User: How does an antibody cover a helical surface where leucines and aromatic rings lie among charged and polar side chains? My target is a tetratricopeptide repeat protein from Thermogemmatispora sp., and my binder is an antibody Fv.

Target: QIGIPQIICNILYEYGFVYLEQERFELAEKAFNEMLSFIPEGGQDLIALAQYGLARVAAAKGQLNQALSLARASAKVLELVGYRYAKEVRNWLRSICQD

Starting Fv: VH: EVQLVESGGGLVQPKGSLKLSCAASGFTFSDDSMNWVRQAPGKGLEWVARIMSKLLGYVTYYADSVKDRFTISRDDSQSMLYLQMNNLKTEDTAMYYCVRGLFEYWGQGTSVTVSS VL: DIQMTQSPASLSASVGETVTITCRASGNAGFNLAWFQQKQGKSPQLLVYNVFLLADGVPSRFSGSGSGTQYSLKINSLQPEDFGSYYCQHNKASSVTFGGGTKLEIK

Co-folded model of the target and the binder:
């Protein structure tokens, strides 16, 4: 059952990717960072999703080393918990490493 | 260029009141949560209060040490952050910093001294 | 609220040395861990956020690490401009806490 902080996390996650798609990188980064401040105890999956969002922003800003660090941390957690997004994160990570 | 300029500090007696202001420029103010952080002379940093961005409904949070005595507020049309401080105590003596929501930009601070 | 305990409280080191400052949290601090530098008479400046991400303009000789309840800031090849006070921070929407600080003095 989702509480109010988790609902805020989901909204911020969605807004972060909307901002990213609009190439509004500063707003995207703020959304994912604010998401982190609302994650309840035990929310490792939410942390990993925020890390993925921040990785996407870092890559879009040309900060490849930070993007790789964030994406690897995200994928590790999501694969451990069997999360459906793990494949997406891994595929994206591979796409920025084939430079 | 991002700038945060605090004002309104000064000398005030215990149980008095003071209102701090922070003028913000160089960014879209309504997009950010904002904070006040204080530092007593020779001491470490202490977070005081936060007001969330427009997107997050301007929700406010306070440190226990100032709850019910201090009120954080903002005026997005003028890019201003405020801290109303009531029932002041000597332990409120500090430099007060205006801080952008992700703590990436800090003002120069305004000094508050609470003394008889 | 998660309390942050920094160690050491003060530290002396020579230019070129590597130093490590630690921060222990009273509960799982997660990813919301930052480090600040404050030079005497100046406002604090963000160095590291989200455990290991460097703020803009921060030299790569600074690095952050940690998880759970233990976090570290490492400064490689210490420079004269690195002297000052360092603070860790845990940031949660409803509460922000700082460590007690570490004063770094250059010999």

Advisor: It has to bury the oily patches while finding partners for the polar groups it covers. All structures and binding outcomes here are computed predictions, not measurements. I mark binder residues HC for heavy chain or LC for light chain, numbered sequentially along each; unmarked residues are the target's. The reference is the best design so far, initially your starting Fv.

User: The first design swaps HC glycine 101 to serine and HC leucine 102 to glutamine. The glycine has no steady contact, while the leucine rests on Lys30 and Asn33. Does it bind more poorly, as my colleague thinks?

Advisor: No, it is predicted to bind more strongly, and both swaps enter the reference. HC Gln102 packs against Asn33 and hydrogen-bonds to it, while HC Ser101 grazes Glu34. Pairing two amides plausibly suits this polar spot, though neither swap is tested alone.

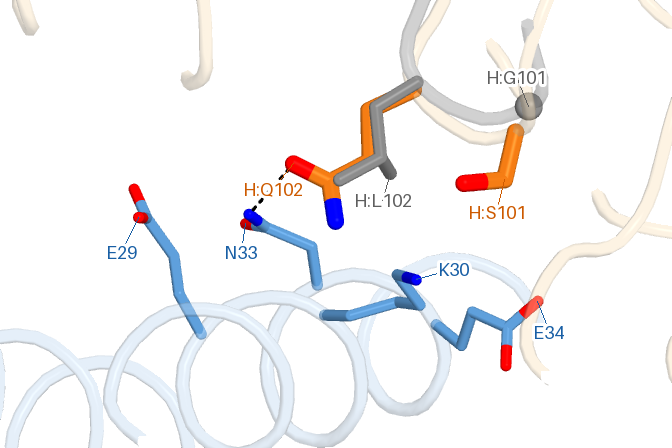
HC glycine 101 to serine and leucine 102 to glutamine near Glu29, Lys30, Asn33 and Glu34, with old side chains gray, new ones orange and target residues blue. Each close-up shows one of several predicted models, with close polar atoms joined by dashes; a bond that most other predictions lack is treated as absent in the text.

User: LC Leu53 lies against Gln66 and Leu70. Does swapping LC leucine 53 to tyrosine make a weaker or stronger partner?

Advisor: Stronger, the prediction says, so this becomes the reference. The tyrosine keeps both contacts and hydrogen-bonds to Ser69, while LC Tyr49 gains a hydrogen bond to Gln66. The ring probably preserves the packing while bringing a polar group within reach of the helix.

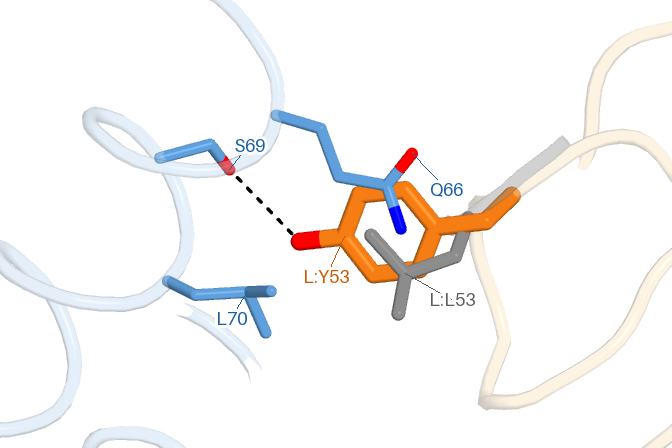
LC leucine 53 to tyrosine beside Gln66, Ser69 and Leu70.

User: With that ring touching Gln66, Ser69 and Leu70, could you check whether LC tyrosine 53 to glycine gives a stronger partner?

Advisor: No, a weaker one in the model, so the tyrosine stays. Glycine makes no lasting contact. Having no side chain, it presumably leaves this patch uncovered, and it may also loosen the loop.

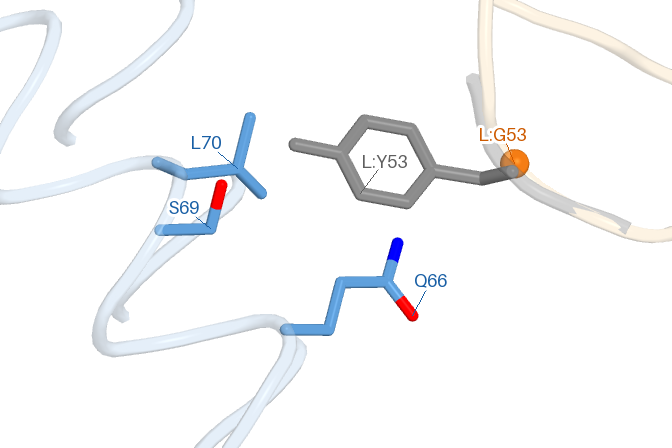
LC tyrosine 53 to glycine beside Gln66, Ser69 and Leu70.

User: Take HC leucine 56 to phenylalanine, LC asparagine 91 to serine and LC lysine 92 to arginine. The leucine contacts Leu12, Glu34 and Phe38; the other two just brush Ser37. Would this be a stronger or weaker candidate?

Advisor: Far weaker, by prediction, and the reference stands. No reliable bound arrangement emerges, so I cannot describe new contacts. A rigid ring may not fit where the leucine sits, but either LC swap could also be responsible.

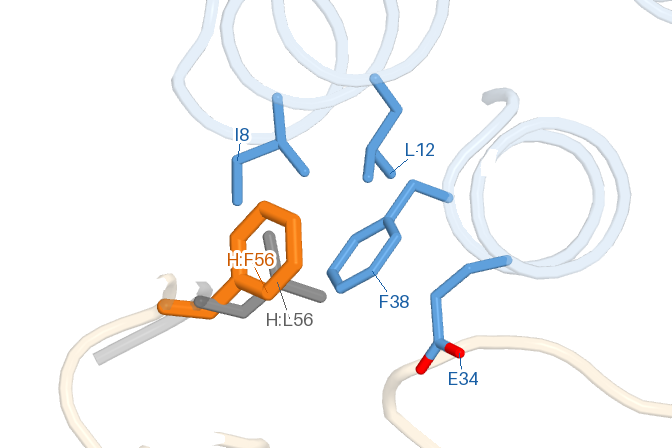
HC leucine 56 to phenylalanine, overlaid on the earlier design's pose, with Ile8, Leu12, Glu34 and Phe38.

User: LC Phe31 nestles among Leu36, Ile47, Gln51 and Leu70. LC Ala93 touches Ser37 and Phe38, with a backbone-to-backbone hydrogen bond to Ser37. My colleague expects poorer binding from LC phenylalanine 31 to serine plus LC alanine 93 to leucine. Is that so?

Advisor: Yes, predicted binding is much poorer, and neither swap is kept. The model cannot place this Fv with confidence. Serine probably leaves the ring's largely hydrophobic site empty, and leucine may crowd the close backbone approach, but their effects cannot be separated.

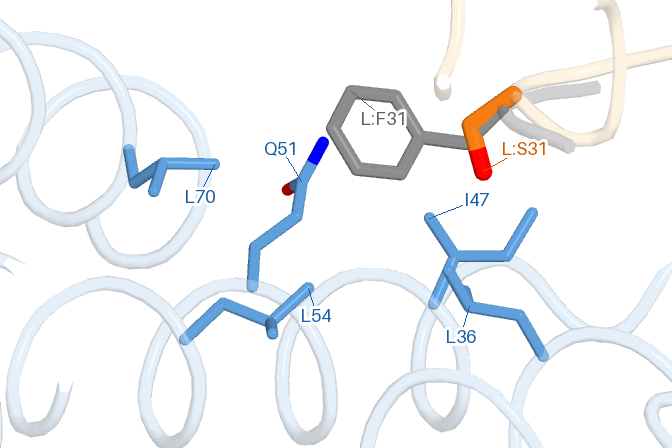
LC phenylalanine 31 to serine, overlaid on the earlier design's pose, with Leu36, Ile47, Gln51, Leu54 and Leu70.

User: HC Met52 leans on Glu34 and Phe38. Is the design with HC methionine 52 to tyrosine a weaker or stronger partner?

Advisor: Weaker, it appears from the calculation, so methionine remains. Tyrosine still meets Phe38 but no longer packs against Glu34. A flexible chain may follow this surface better than a flat ring can.

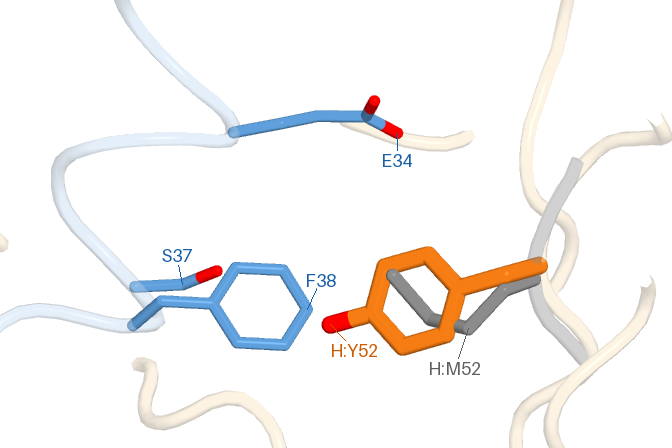
HC methionine 52 to tyrosine near Glu34, Ser37 and Phe38.

User: LC Asn50 hydrogen-bonds to Asn33. Could you check whether LC asparagine 50 to tyrosine gives a stronger partner than the reference?

Advisor: No, a far weaker one is predicted, and the swap is dropped. Tyrosine also hydrogen-bonds to Asn33 and adds packing against Leu36 and Leu54, so the contacts do not explain the loss. Accommodating its bulk might strain the surrounding interface.

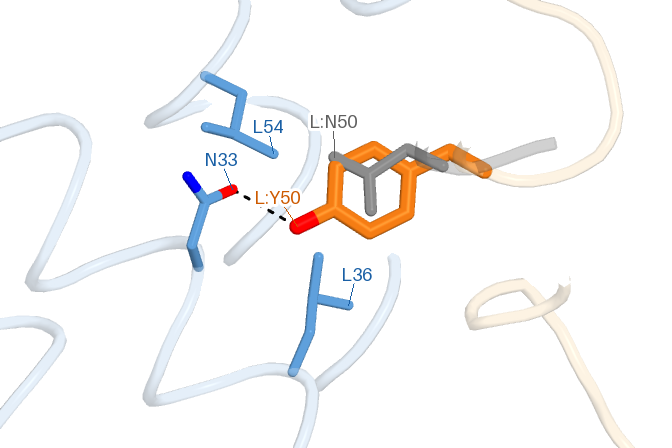
LC asparagine 50 to tyrosine near Asn33, Leu36 and Leu54.

User: Consider HC arginine 100 to lysine, LC asparagine 28 to arginine and LC tyrosine 53 to histidine. HC Arg100 forms a salt bridge with Glu26, close to the like-charged Lys30. LC Asn28 skims Glu41 and Gln44, and LC Tyr53 contacts Gln66, Ser69 and Leu70. Stronger or weaker candidate?

Advisor: Much weaker in the model, leaving the reference unchanged. HC Lys100 loses the salt bridge yet stays near Lys30, and LC Arg28 still only skims its neighbors. LC His53 packs against and hydrogen-bonds to Gln66 but gives up Ser69 and Leu70, while LC Tyr49 loses its bond to Gln66. Uncompensated repulsion and reduced packing could both contribute.

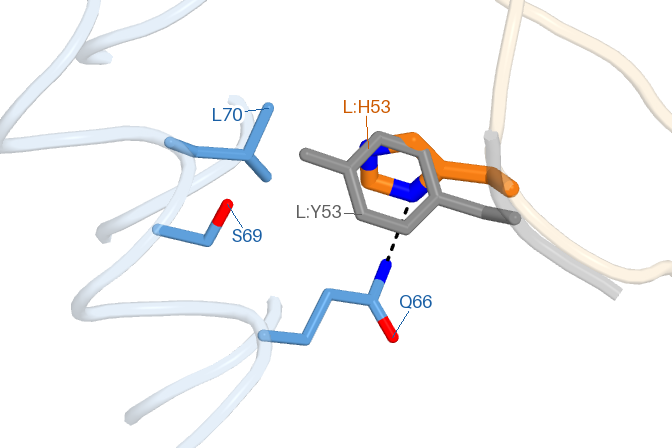
LC tyrosine 53 to histidine beside Gln66, Ser69 and Leu70.

User: My colleague thinks HC leucine 56 to proline, replacing the side chain against Leu12, Glu34 and Phe38, binds more poorly. Do you agree?

Advisor: Yes, computed binding falls sharply, so leucine is retained. There is no trustworthy pose to inspect. Proline has less reach and restricts the backbone, so it may both remove packing and distort the loop.

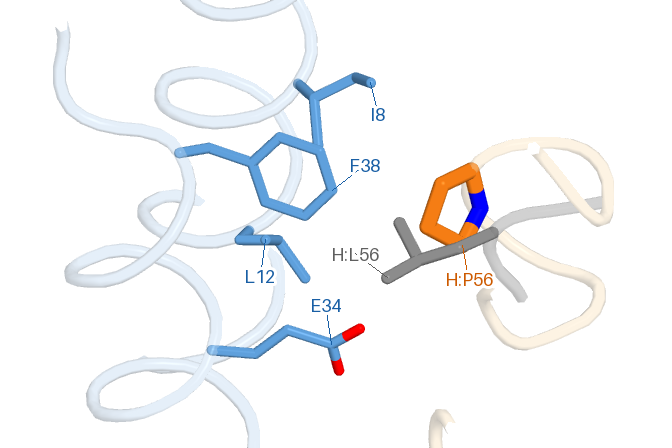
HC leucine 56 to proline with Ile8, Leu12, Glu34 and Phe38.

User: Another design combines HC glycine 57 to serine, LC asparagine 32 to threonine and LC tyrosine 53 to leucine. The glycine has no stable contact, the asparagine rests on Leu36, and the tyrosine meets Gln66, Ser69 and Leu70. Is it a weaker or stronger partner?

Advisor: Stronger, according to the prediction, and all three swaps join the reference. HC Ser57 makes no steady contact, LC Thr32 stays on Leu36, and LC Leu53 keeps Gln66 and Leu70 without the Ser69 bond. LC Phe52 gains packing against Leu70, while HC Leu56 loses Leu12 and LC Tyr49 loses its Gln66 bond. These contacts do not readily explain the gain. Since tyrosine beats leucine as a lone swap, the other changes may outweigh the reversal or alter what fits there.

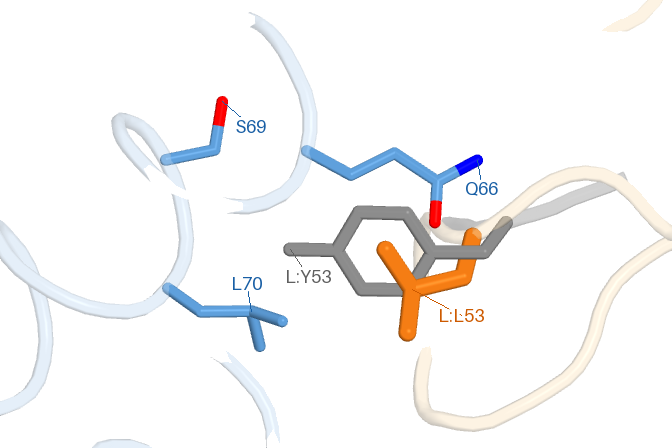
LC tyrosine 53 to leucine beside Gln66, Ser69 and Leu70.

User: HC Ser33 hydrogen-bonds to Glu34, and HC Arg100 pairs with Glu26. Could you check whether HC serine 33 to isoleucine with HC arginine 100 to leucine gives a stronger partner?

Advisor: No, the modelled partner is far weaker, and neither swap carries forward. HC Ile33 presses on Glu34 without a hydrogen bond, and HC Leu100 has no steady contact. HC Asp32 now sits near the like-charged Glu34, and LC Ala93 loses its packing against Ser37. Depriving both glutamates of their polar partners is a likely cost.

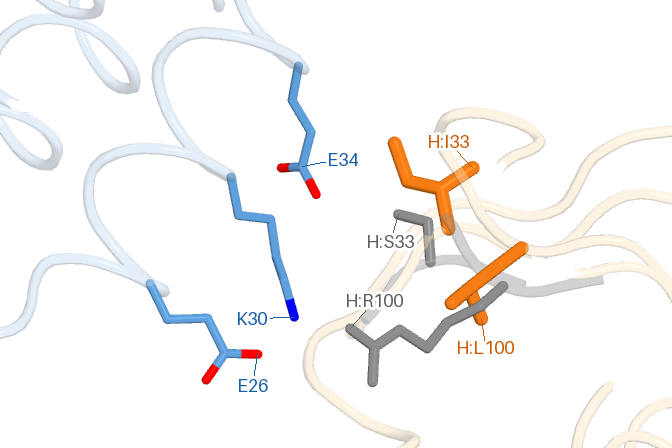
HC serine 33 to isoleucine and arginine 100 to leucine near Glu26, Lys30 and Glu34.

User: HC Glu104 has no persistent contact with the target. Would HC glutamate 104 to aspartate make a stronger or weaker candidate?

Advisor: Neither; it is predicted to be about equivalent, so the reference keeps glutamate. Aspartate also stays off the target, though HC Gln102 regains a hydrogen bond to Asn33, a contact that varies between models. Shortening an unengaged side chain while keeping its charge probably changes little.

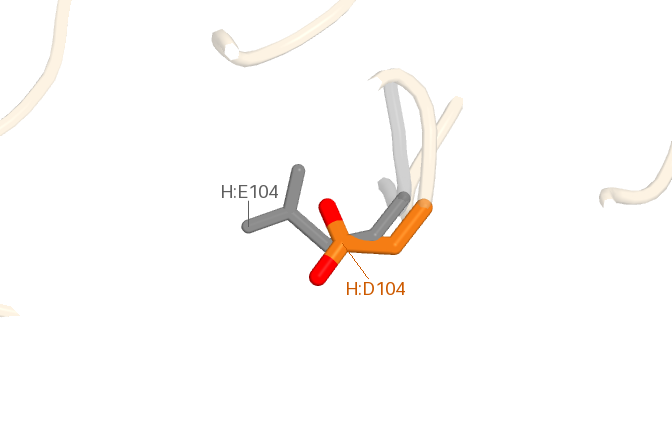
HC glutamate 104 to aspartate, with no target residue close enough to draw.

User: HC Ser53 only grazes Glu34. Is it true, as my colleague suspects, that HC serine 53 to asparagine binds more poorly?

Advisor: No, computed binding is comparable, and serine stays. Asparagine has no consistent contact, which suggests that the glancing touch contributes little.

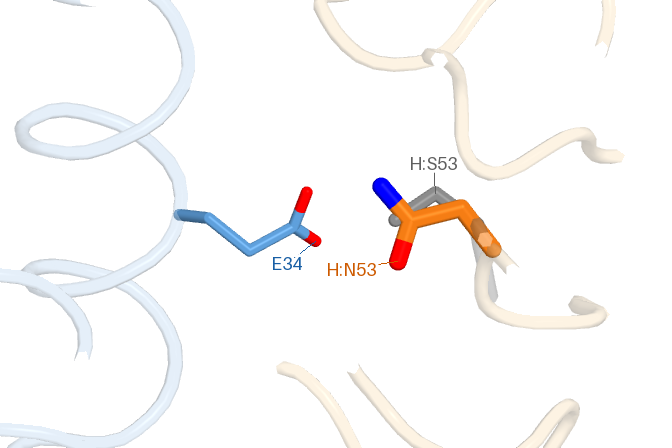
HC serine 53 to asparagine near Glu34.

User: HC Leu55 lies on Tyr15, and LC Ala93 sits against Ser37 and Phe38. Does HC leucine 55 to glutamine with LC alanine 93 to proline make a weaker or stronger partner?

Advisor: Far weaker, the model indicates, with no dependable pose, so both swaps are discarded. Proline lacks a backbone amide hydrogen and could disrupt the backbone bond to Ser37, while glutamine offers Tyr15 a less oily surface. Either or both may matter.

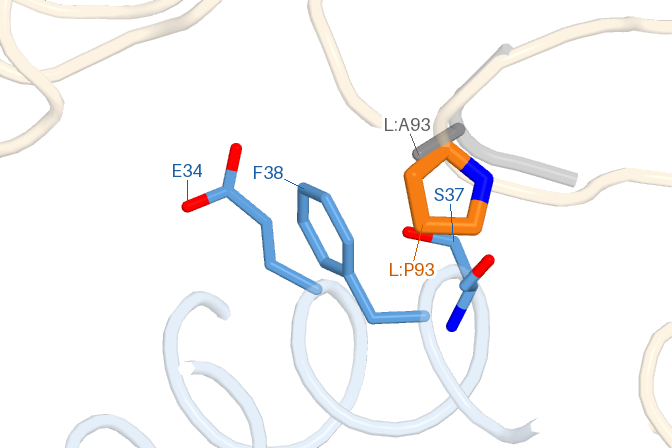
LC alanine 93 to proline, overlaid on the earlier design's pose, with Glu34, Ser37 and Phe38.

User: Could you check HC aspartate 31 to alanine, LC phenylalanine 31 to glutamine and LC alanine 93 to glutamine together? The old residues touch, respectively, Leu27; Leu36, Ile47, Gln51 and Leu70; and Ser37 and Phe38. Is this a stronger partner?

Advisor: No, it is expected to be much weaker, and the reference holds. HC Ala31 only brushes Leu27 and Lys30, and LC Gln31 retains just Ile47. LC Gln93 keeps the backbone bond and the Phe38 contact but stops packing against Ser37. Losing the ring's hydrophobic contacts is a plausible cause, although packing thins at all three positions.

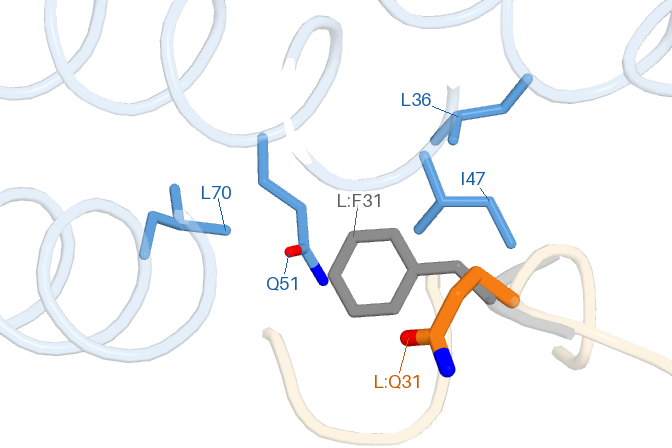
LC phenylalanine 31 to glutamine among Leu36, Ile47, Gln51 and Leu70.

User: LC Gly30 scarcely reaches Ile47. Would LC glycine 30 to phenylalanine be a stronger or weaker candidate?

Advisor: Weaker, it seems from the prediction, so glycine stays. The ring adds packing against Glu41 and Ile47, so contacts alone do not account for this. The loop may need glycine's backbone freedom, or the ring may shield the charged Glu41 from water.

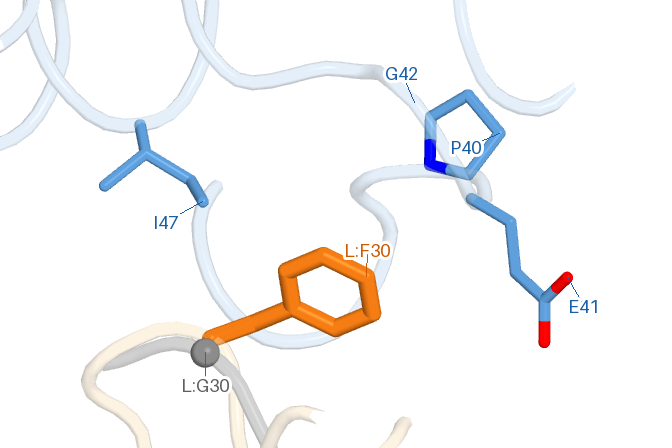
LC glycine 30 to phenylalanine near Pro40, Glu41, Gly42 and Ile47.

User: Which design comes out best, and what does this target want from a binder?

Advisor: The best design is: VH: EVQLVESGGGLVQPKGSLKLSCAASGFTFSDDSMNWVRQAPGKGLEWVARIMSKLLSYVTYYADSVKDRFTISRDDSQSMLYLQMNNLKTEDTAMYYCVRSQFEYWGQGTSVTVSS VL: DIQMTQSPASLSASVGETVTITCRASGNAGFTLAWFQQKQGKSPQLLVYNVFLLADGVPSRFSGSGSGTQYSLKINSLQPEDFGSYYCQHNKASSVTFGGGTKLEIK

It carries HC glycine 57 to serine, HC glycine 101 to serine, HC leucine 102 to glutamine and LC asparagine 32 to threonine, with LC position 53 back at leucine. It is predicted to bind far better than the starting Fv, with a confidently modelled interface.

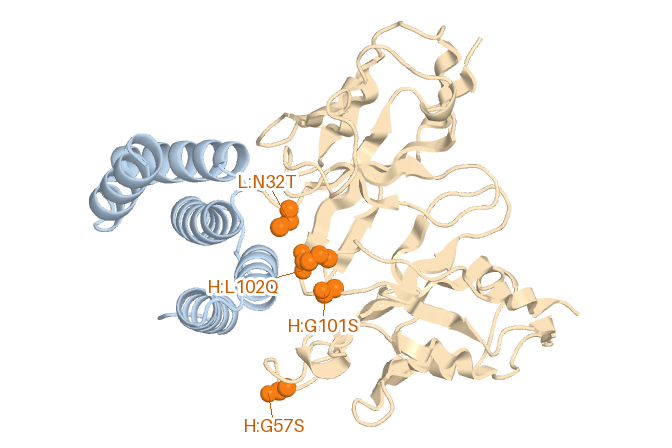
The whole final complex, with the target pale blue, the binder pale orange and side chains that differ from the start as orange spheres.

The predictions favor hydrophobic side chains over the oily patches: flexible HC Met52 and aliphatic HC Leu56 on Phe38, HC Leu55 on Tyr15, aromatic LC Phe31 among Leu36, Ile47 and Leu70, and LC Phe52 on Leu70. LC position 53 does well with leucine or tyrosine covering Gln66 and Leu70.

Along the polar stretch, they favor matching partners: HC Arg100 for Glu26, LC Tyr49 for Glu29, HC Asp32 for Lys30, HC Ser33 for Glu34, and the amides of HC Gln102 and LC Asn50 for Asn33. Small LC Ala93 suits the backbone pairing with Ser37. Many of these preferences rest on combined swaps or modelled contacts alone, so they are tentative.

The predictions argue against stripping the glutamates of their partners and, more directly, against proline at HC 56, glycine at LC 53, and bulky rings at HC 52, LC 30 or LC 50, even where a ring adds contacts.